Reading the interface of a nanobody designed against a PIN family toxin

The target is a PIN family toxin component of a toxin-antitoxin system from the Terrabacteria group, possibly a single domain of the full protein. The binder is a 126-residue nanobody. Every structure and every effect on binding described here comes from computation, with nothing measured in the lab.

Target sequence: MRVLIDTNILISALLFPSSVPARALLRAVSEDELVLCDQNIAELREVLRRKAPARLPAAEALLAELSYELIPAVVNTQKTIRDEKDQPILNAAVLYEVDAVVTGDKDFLSLGLARPRCLTAAQYLRKEW

Starting nanobody: DVQLVESGGGLVQAGGSLRVSCAASGRTRSIRFIGWFRQAPGKEREFVAAILWLFGNTYYADSVKGRFTISRDSAKNTVYLQMNSLKPEDTAVYYCAAITNIDADDYDEPEEYDYWGQGTQVTVSS

In silico complex, binder last:
Amino acid sequence: MRVLIDTNILISALLFPSSVPARALLRAVSEDELVLCDQNIAELREVLRRKAPARLPAAEALLAELSYELIPAVVNTQKTIRDEKDQPILNAAVLYEVDAVVTGDKDFLSLGLARPRCLTAAQYLRKEW
Amino acid sequence: DVQLVESGGGLVQAGGSLRVSCAASGRTRSIRFIGWFRQAPGKEREFVAAILWLFGNTYYADSVKGRFTISRDSAKNTVYLQMNSLKPEDTAVYYCAAITNIDADDYDEPEEYDYWGQGTQVTVSS
Repeated sequence: MRVLIDTNILISALLFPSSVPARALLRAVSEDELVLCDQNIAELREVLRRKAPARLPAAEALLAELSYELIPAVVNTQKTIRDEKDQPILNAAVLYEVDAVVTGDKDFLSLGLARPRCLTAAQYLRKEW
Repeated sequence: DVQLVESGGGLVQAGGSLRVSCAASGRTRSIRFIGWFRQAPGKEREFVAAILWLFGNTYYADSVKGRFTISRDSAKNTVYLQMNSLKPEDTAVYYCAAITNIDADDYDEPEEYDYWGQGTQVTVSS
């Protein structure tokens, strides 16, 4: 399964390596096919640069270690998803046929899409999805 | 499955340094922790140090803090234990081990470790 990990999951995994988000990232790496969007990586770097710059070397080391498919964010599509914000990461997940998105973002979680399925880290770790 | 092979043990004088290595092979993507344990004759196996494989966080027993450093070379799938300021009480067989259960957090408990190396002898003479 091709699993996209959202920015807030990556941040939580890095800051709290024993957390549910960190275990979700490990499962994606070990049991599935990890997908990251370029915008998620850019957001991770920006957040750490502003709020926790001492953690930037660890984040770069993590990204260098991960085996993942990189997909570009898709700013505009002709198909309208009813969302007040254009969501380039979701657009990329749909266009590049990602199977699941692991996120804490309620906007993603409320969409009800069949593909990608939007899951919390806890939901993703359940073996019944 | 994961295979672990230790190397680099030997004889060293007190106050000296030694680096032991743990080479991992097989399903290394499934590794959550690599840990170092040691066992002196007549004693129970003792936690020394651990590293989160993916995230790089390190953990140490109080008896080795400031003297030992665990690190990882991802290009070689190898974990190192750099042992400085060695003491005769550091004499033991050193084992590396791996946790592959993504839910396990007790890195200092040998029962949590699924895979073990053969061990490498470290002898510190006074």

Numbering runs sequentially along each chain and follows no antibody scheme. The starting design sits on a mostly helical face of the toxin. In CDR2, L54 lies against target L25, L62 and L66, F55 against target A13, P17, A22, L25 and L62, and N57 against target P17. In CDR1, R27 and R29 hydrogen-bond to the backbone of target S30 and V29, respectively. Binder R32 and I102 both rest on target L26, and D103 in CDR3 forms a salt bridge with target R23. The framework reaches target E65 through a salt bridge from R72 and a hydrogen bond from S74.

Each variant mutates the nanobody and is compared with the template, meaning the best design up to that point.

1. R27I, in CDR1, is predicted to diminish binding. The template's arginine donates a hydrogen bond to the backbone of target S30, which an isoleucine side chain cannot do. A branched hydrocarbon may be ill suited to this polar spot, but the variant cannot be placed reliably on the target, so its contacts offer no way to check.

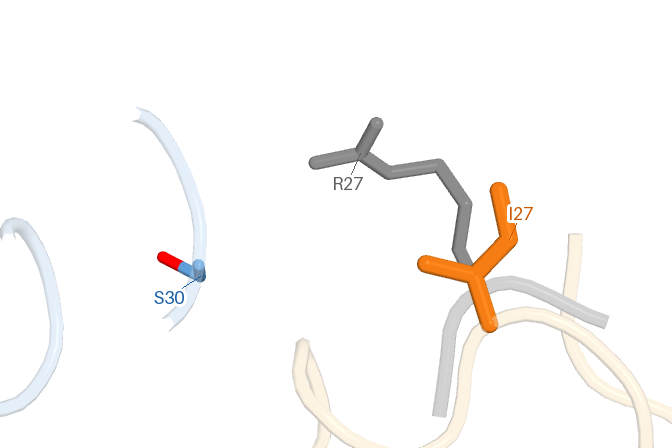
R27I near target S30, with the old side chain in gray, the new one in orange and target residues in blue. Dashes in these pictures mark polar contacts in a single prediction; the text follows the consensus of the predictions, so the two can differ.

2. L54S, in CDR2, gives a far poorer predicted binder. The leucine nestles against target L25, L62 and L66, and the serine variant has no dependable bound model. Serine is small and polar, so it probably leaves this leucine cluster uncovered and finds little there to hydrogen-bond with.

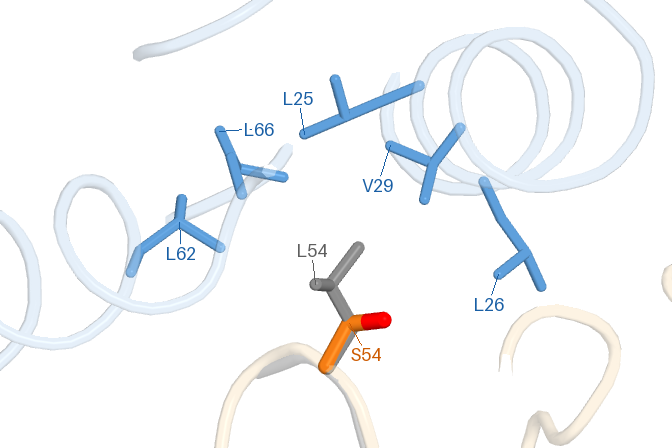
L54S laid onto the template's pose, with target L25, L26, V29, L62 and L66.

3. F55W, in CDR2, strongly outperforms the template in silico. Tryptophan keeps the phenylalanine's contacts with target P17, A22 and L62, gives up L25, and trades packing on A13 for a hydrogen bond to its backbone. An indole combines a broad nonpolar face with an NH donor, which plausibly suits a hydrophobic site with an available backbone carbonyl. Other loops gain too: binder R32 now bonds to the backbone of target P17, and I102 both touches target R23 and hydrogen-bonds to it through the main chain. This variant becomes the template.

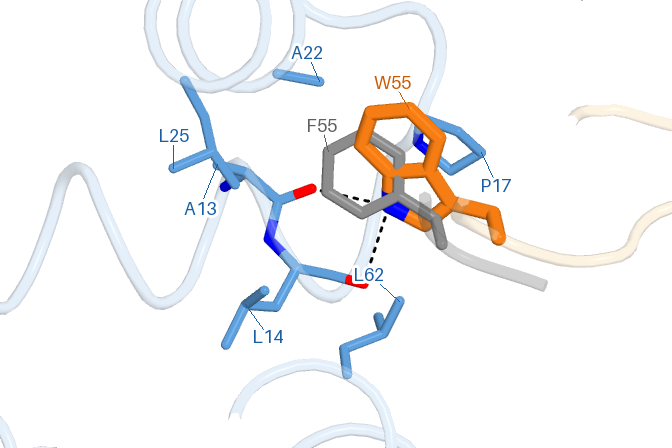
F55W among target A13, L14, P17, A22, L25 and L62.

4. D105W, in CDR3, is predicted to be severely damaging. In the current template it is D105 that forms a salt bridge with target R23, while the tryptophan lies against target P17 and S18 instead. Binder R32 loses its bond to the P17 backbone and is no longer close to R23, and the I102 backbone loses its bond to R23. The new packing apparently cannot repay the loss of a charge partner and the polar network around it.

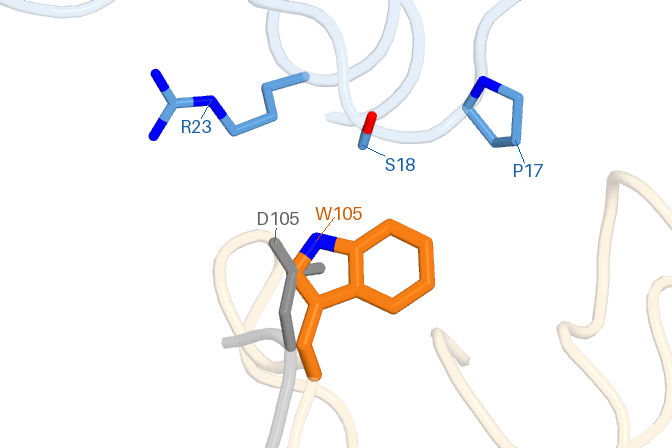
D105W with target P17, S18 and R23.

5. R27K, in CDR1, is predicted to be tolerated, with essentially no change. Lysine keeps the positive charge but makes no lasting contact with the target, so the bond to the backbone of target S30 disappears. That bond therefore seems dispensable, and its loss alone is unlikely to explain R27I. The template keeps its arginine.

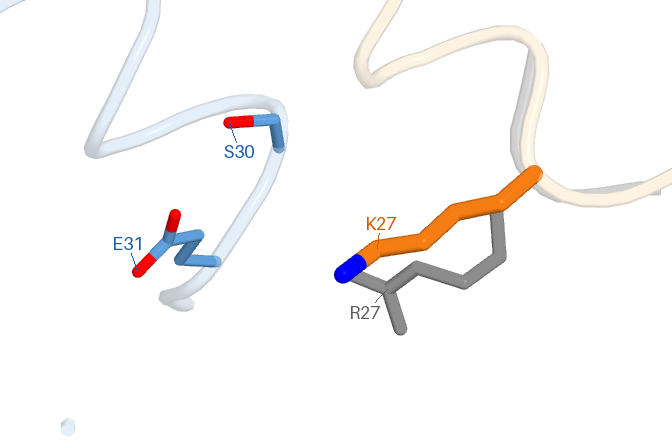
R27K near target S30 and E31.

6. With L52K, in CDR2, the design underperforms by a wide margin in silico. The template's leucine rests on target P17, the proline that binder W55 also covers. No trustworthy pose emerges for the lysine variant. One reasonable guess is that a charged amine is costly to bury beside a nonpolar proline ring.

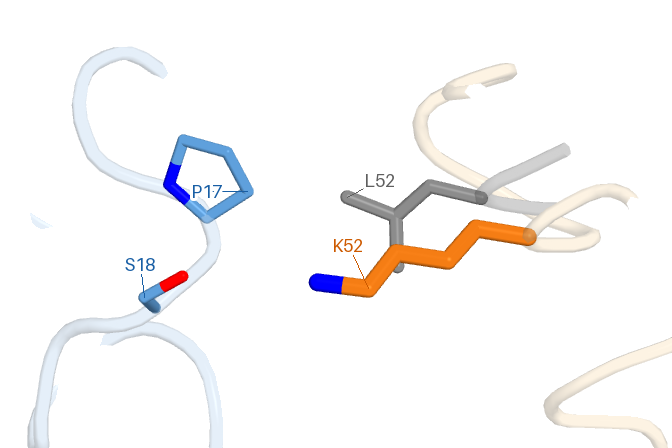
L52K next to target P17 and S18.

7. R32Y, in CDR1, makes a poorer predicted binder. The arginine lies along target L26 and bonds to the backbone of target P17, although this puts it near the like charge of target R23. Tyrosine removes that repulsion, keeps the L26 contact and hydrogen-bonds to target S18. However, the P17 bond goes, as does the bond from the backbone of binder D103 to R23. Those links appear to be worth more than relief from the neighboring charge.

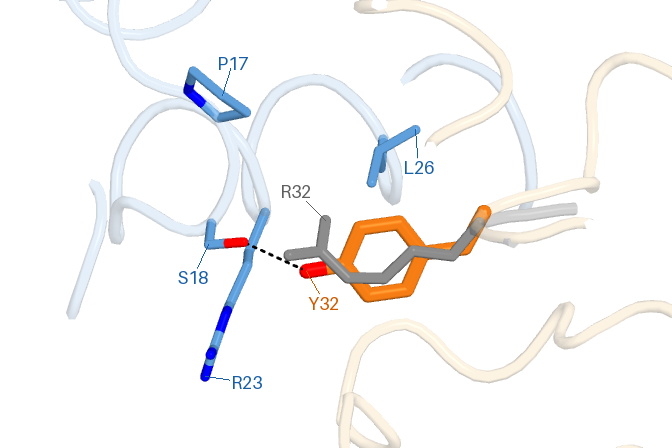
R32Y with target P17, S18, R23 and L26.

8. D103Y, in CDR3, is predicted to boost binding. In the template, the aspartate holds target R23 only through a main-chain hydrogen bond, the salt bridge being supplied by binder D105. Tyrosine preserves the main-chain bond and also packs against R23. Aromatic rings sit well against arginine, so the gain probably comes from putting an underused side chain to work. The template now carries F55W/D103Y.

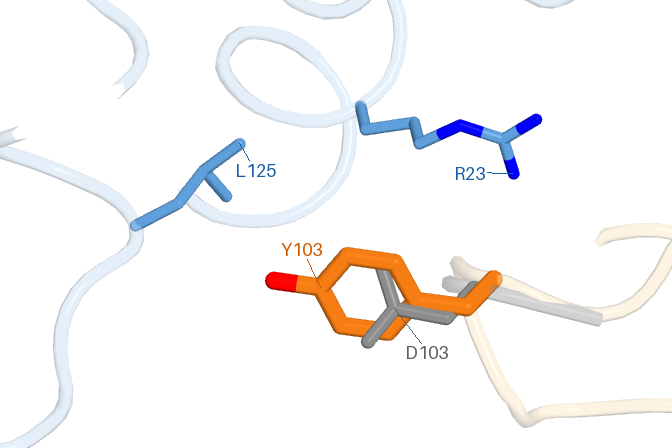
D103Y with target R23 and L125.

9. L54N, in CDR2, is predicted to diminish binding sharply. Leucine here contacts target L62 and L66, whereas the asparagine variant yields no convincing placement. Asparagine is much closer to leucine in size than serine is, yet it fares similarly. Together, these variants suggest that the position needs hydrophobic character as well as volume.

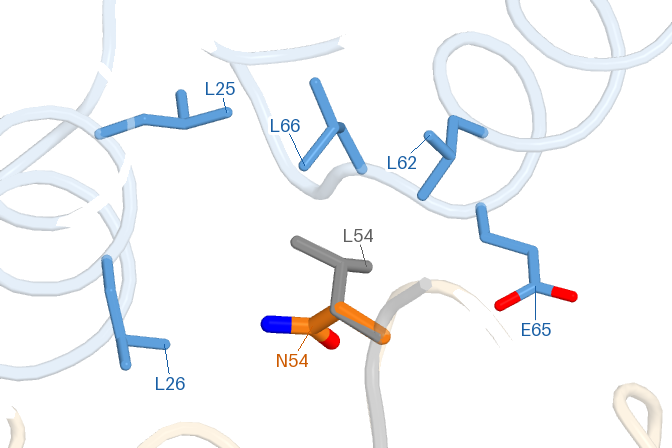
L54N superimposed on the template's pose, with target L25, L26, L62, E65 and L66.

10. R32W, in CDR1, falls far below the template as a predicted binder. Tryptophan packs against target R23 and L26 but lacks the arginine's bond to the backbone of target P17. Meanwhile, binder Y103 loses both its packing and its main-chain bond to R23. The indole may be competing with Y103 for the same target arginine.

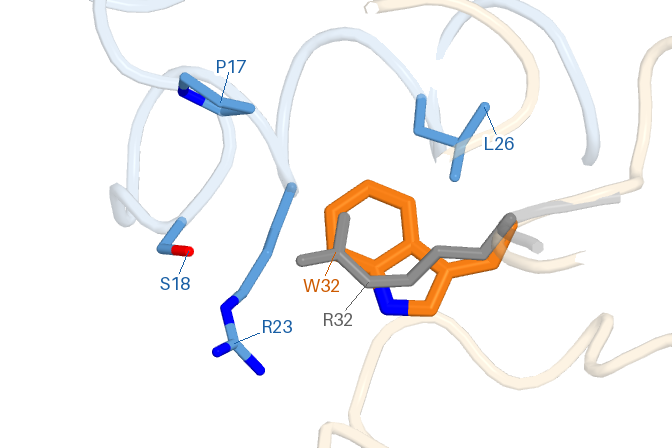
R32W with target P17, S18, R23 and L26.

11. R27H, in CDR1, performs about as well as the template in silico. Histidine reproduces the arginine's hydrogen bond to the backbone of target S30. Since lysine is tolerated without that bond and isoleucine is not, polarity looks like the common thread here. The mutation is not carried forward.

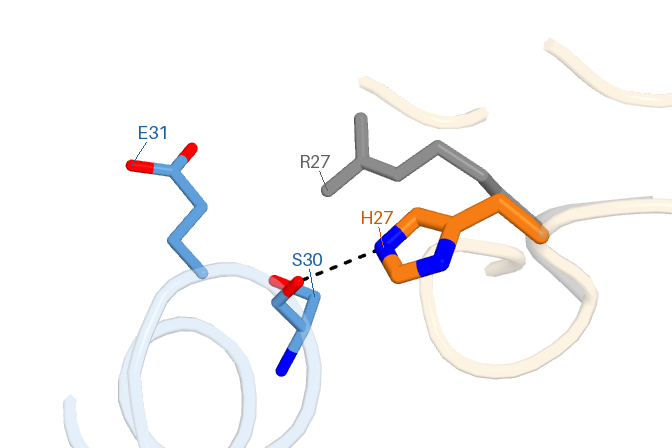
R27H near target S30 and E31.

12. W55L, in CDR2, is predicted to be highly damaging. In this template, tryptophan bonds to the backbone of target A13 and L14 and packs on P17, A22 and L62. Leucine retains only the P17 and L62 contacts. The rest of the interface shifts: binder R29 bonds to the backbone of target D32, L54 touches target L25, and N57 touches target P17. At the same time, binder R27, R32 and I102 lose their hydrogen bonds to target S30, P17 and R23, respectively. Hydrophobicity alone seems insufficient, and the indole's size and donor probably help position the other loops.

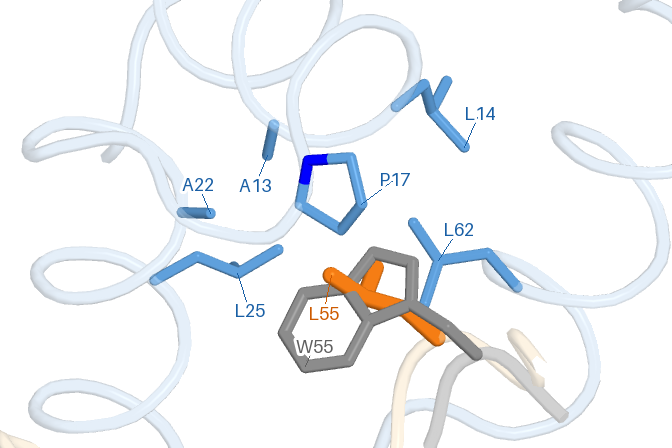
W55L among target A13, L14, P17, A22, L25 and L62.

13. For I31L, in CDR1, the predicted effect is neutral. Both side chains only graze target L26, so exchanging one isomer for the other changes little locally. Binder R29 picks up a bond to the backbone of target D32, without apparent benefit. The template stays as it is.

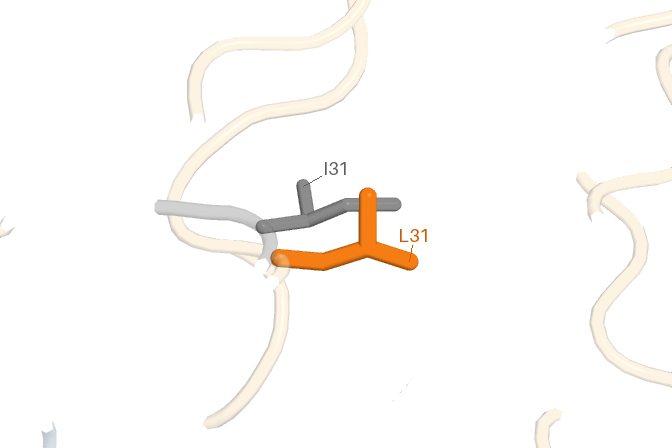
I31L, with no target residue close enough to be drawn.

14. R32Y, now on the template containing Y103, is a far poorer predicted binder. Tyrosine again keeps the contact with target L26 and loses the bond to the P17 backbone, this time without bonding to target S18. Binder Y103 also loses its packing and its main-chain bond to target R23. The penalty may be steeper than in variant 7 because position 103 now has more to lose.

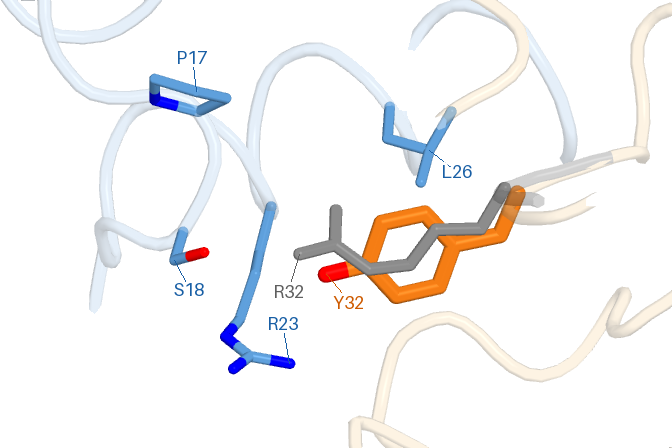
R32Y in the Y103 background, with target P17, S18, R23 and L26.

15. R32T, in CDR1, underperforms in silico. Threonine still touches target L26 and leaves binder Y103 undisturbed, but it makes no bond to the backbone of target P17. Every replacement tried here loses that bond and does worse, which suggests that arginine's long reach matters. Sparing Y103 may be why threonine costs less than the aromatics on this template.

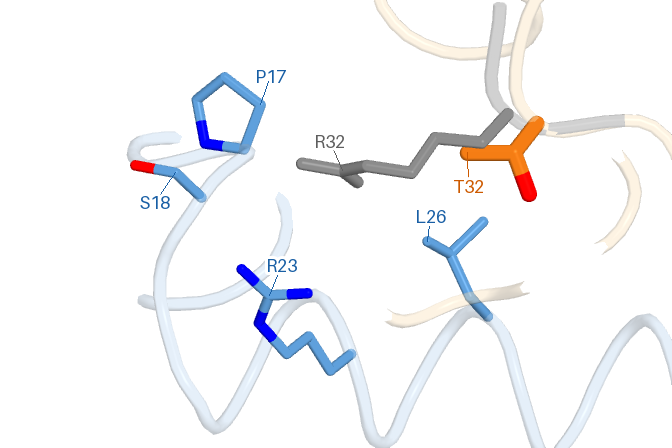
R32T with target P17, S18, R23 and L26.

16. S30Y, in the binder's CDR1, is predicted to be damaging. The original serine only brushes the target's own S30. Tyrosine packs against that residue and bonds to its backbone, while binder R27 loses its bond there. Because R27K gives up the same bond harmlessly, the contacts do not readily explain this result.

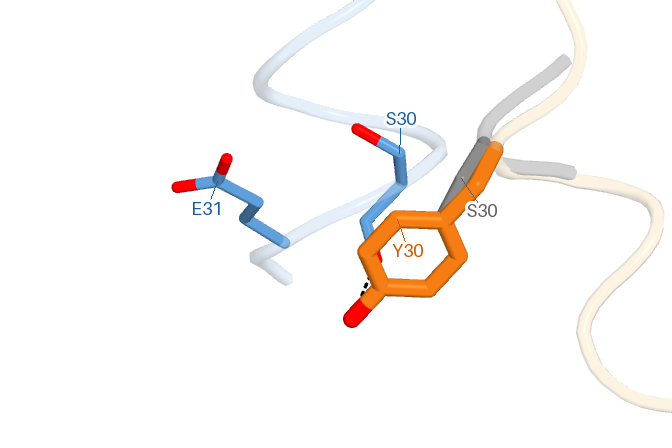
Binder S30Y near target S30 and E31.

The best design overall is variant 8, carrying F55W/D103Y. It is a far better predicted binder than the starting nanobody, although confidence in its modelled interface is only moderate.

Final nanobody: DVQLVESGGGLVQAGGSLRVSCAASGRTRSIRFIGWFRQAPGKEREFVAAILWLWGNTYYADSVKGRFTISRDSAKNTVYLQMNSLKPEDTAVYYCAAITNIYADDYDEPEEYDYWGQGTQVTVSS

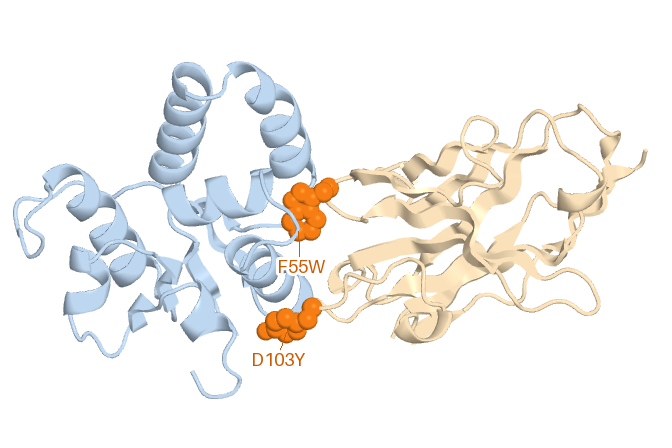
The final complex, with the target in pale blue, the binder in pale orange and the side chains changed by F55W/D103Y as orange spheres.

Against this target, the predictions favor a hydrophobic CDR2: tryptophan at 55 to cover target P17, A22 and L62 while bonding to the A13 and L14 backbone, leucine at 54 against target L62 and L66, and leucine at 52 on target P17. Around target R23, they favor an acidic residue at binder position 105 and tyrosine at 103, supported by main-chain bonds from 102 and 103. Arginine is preferred at binder position 32, where it reaches the P17 backbone despite the nearby positive charge. The framework contacts from R72 and S74 to target E65 persist, but their value is untested.

There is some freedom in CDR1, where position 27 accepts arginine, lysine or histidine and position 31 accepts isoleucine or leucine. The changes to avoid, by these predictions, are polar residues at 54, lysine at 52, a smaller side chain at 55, isoleucine at 27, any of the tested replacements for R32, and bulky aromatics at 30 or 105.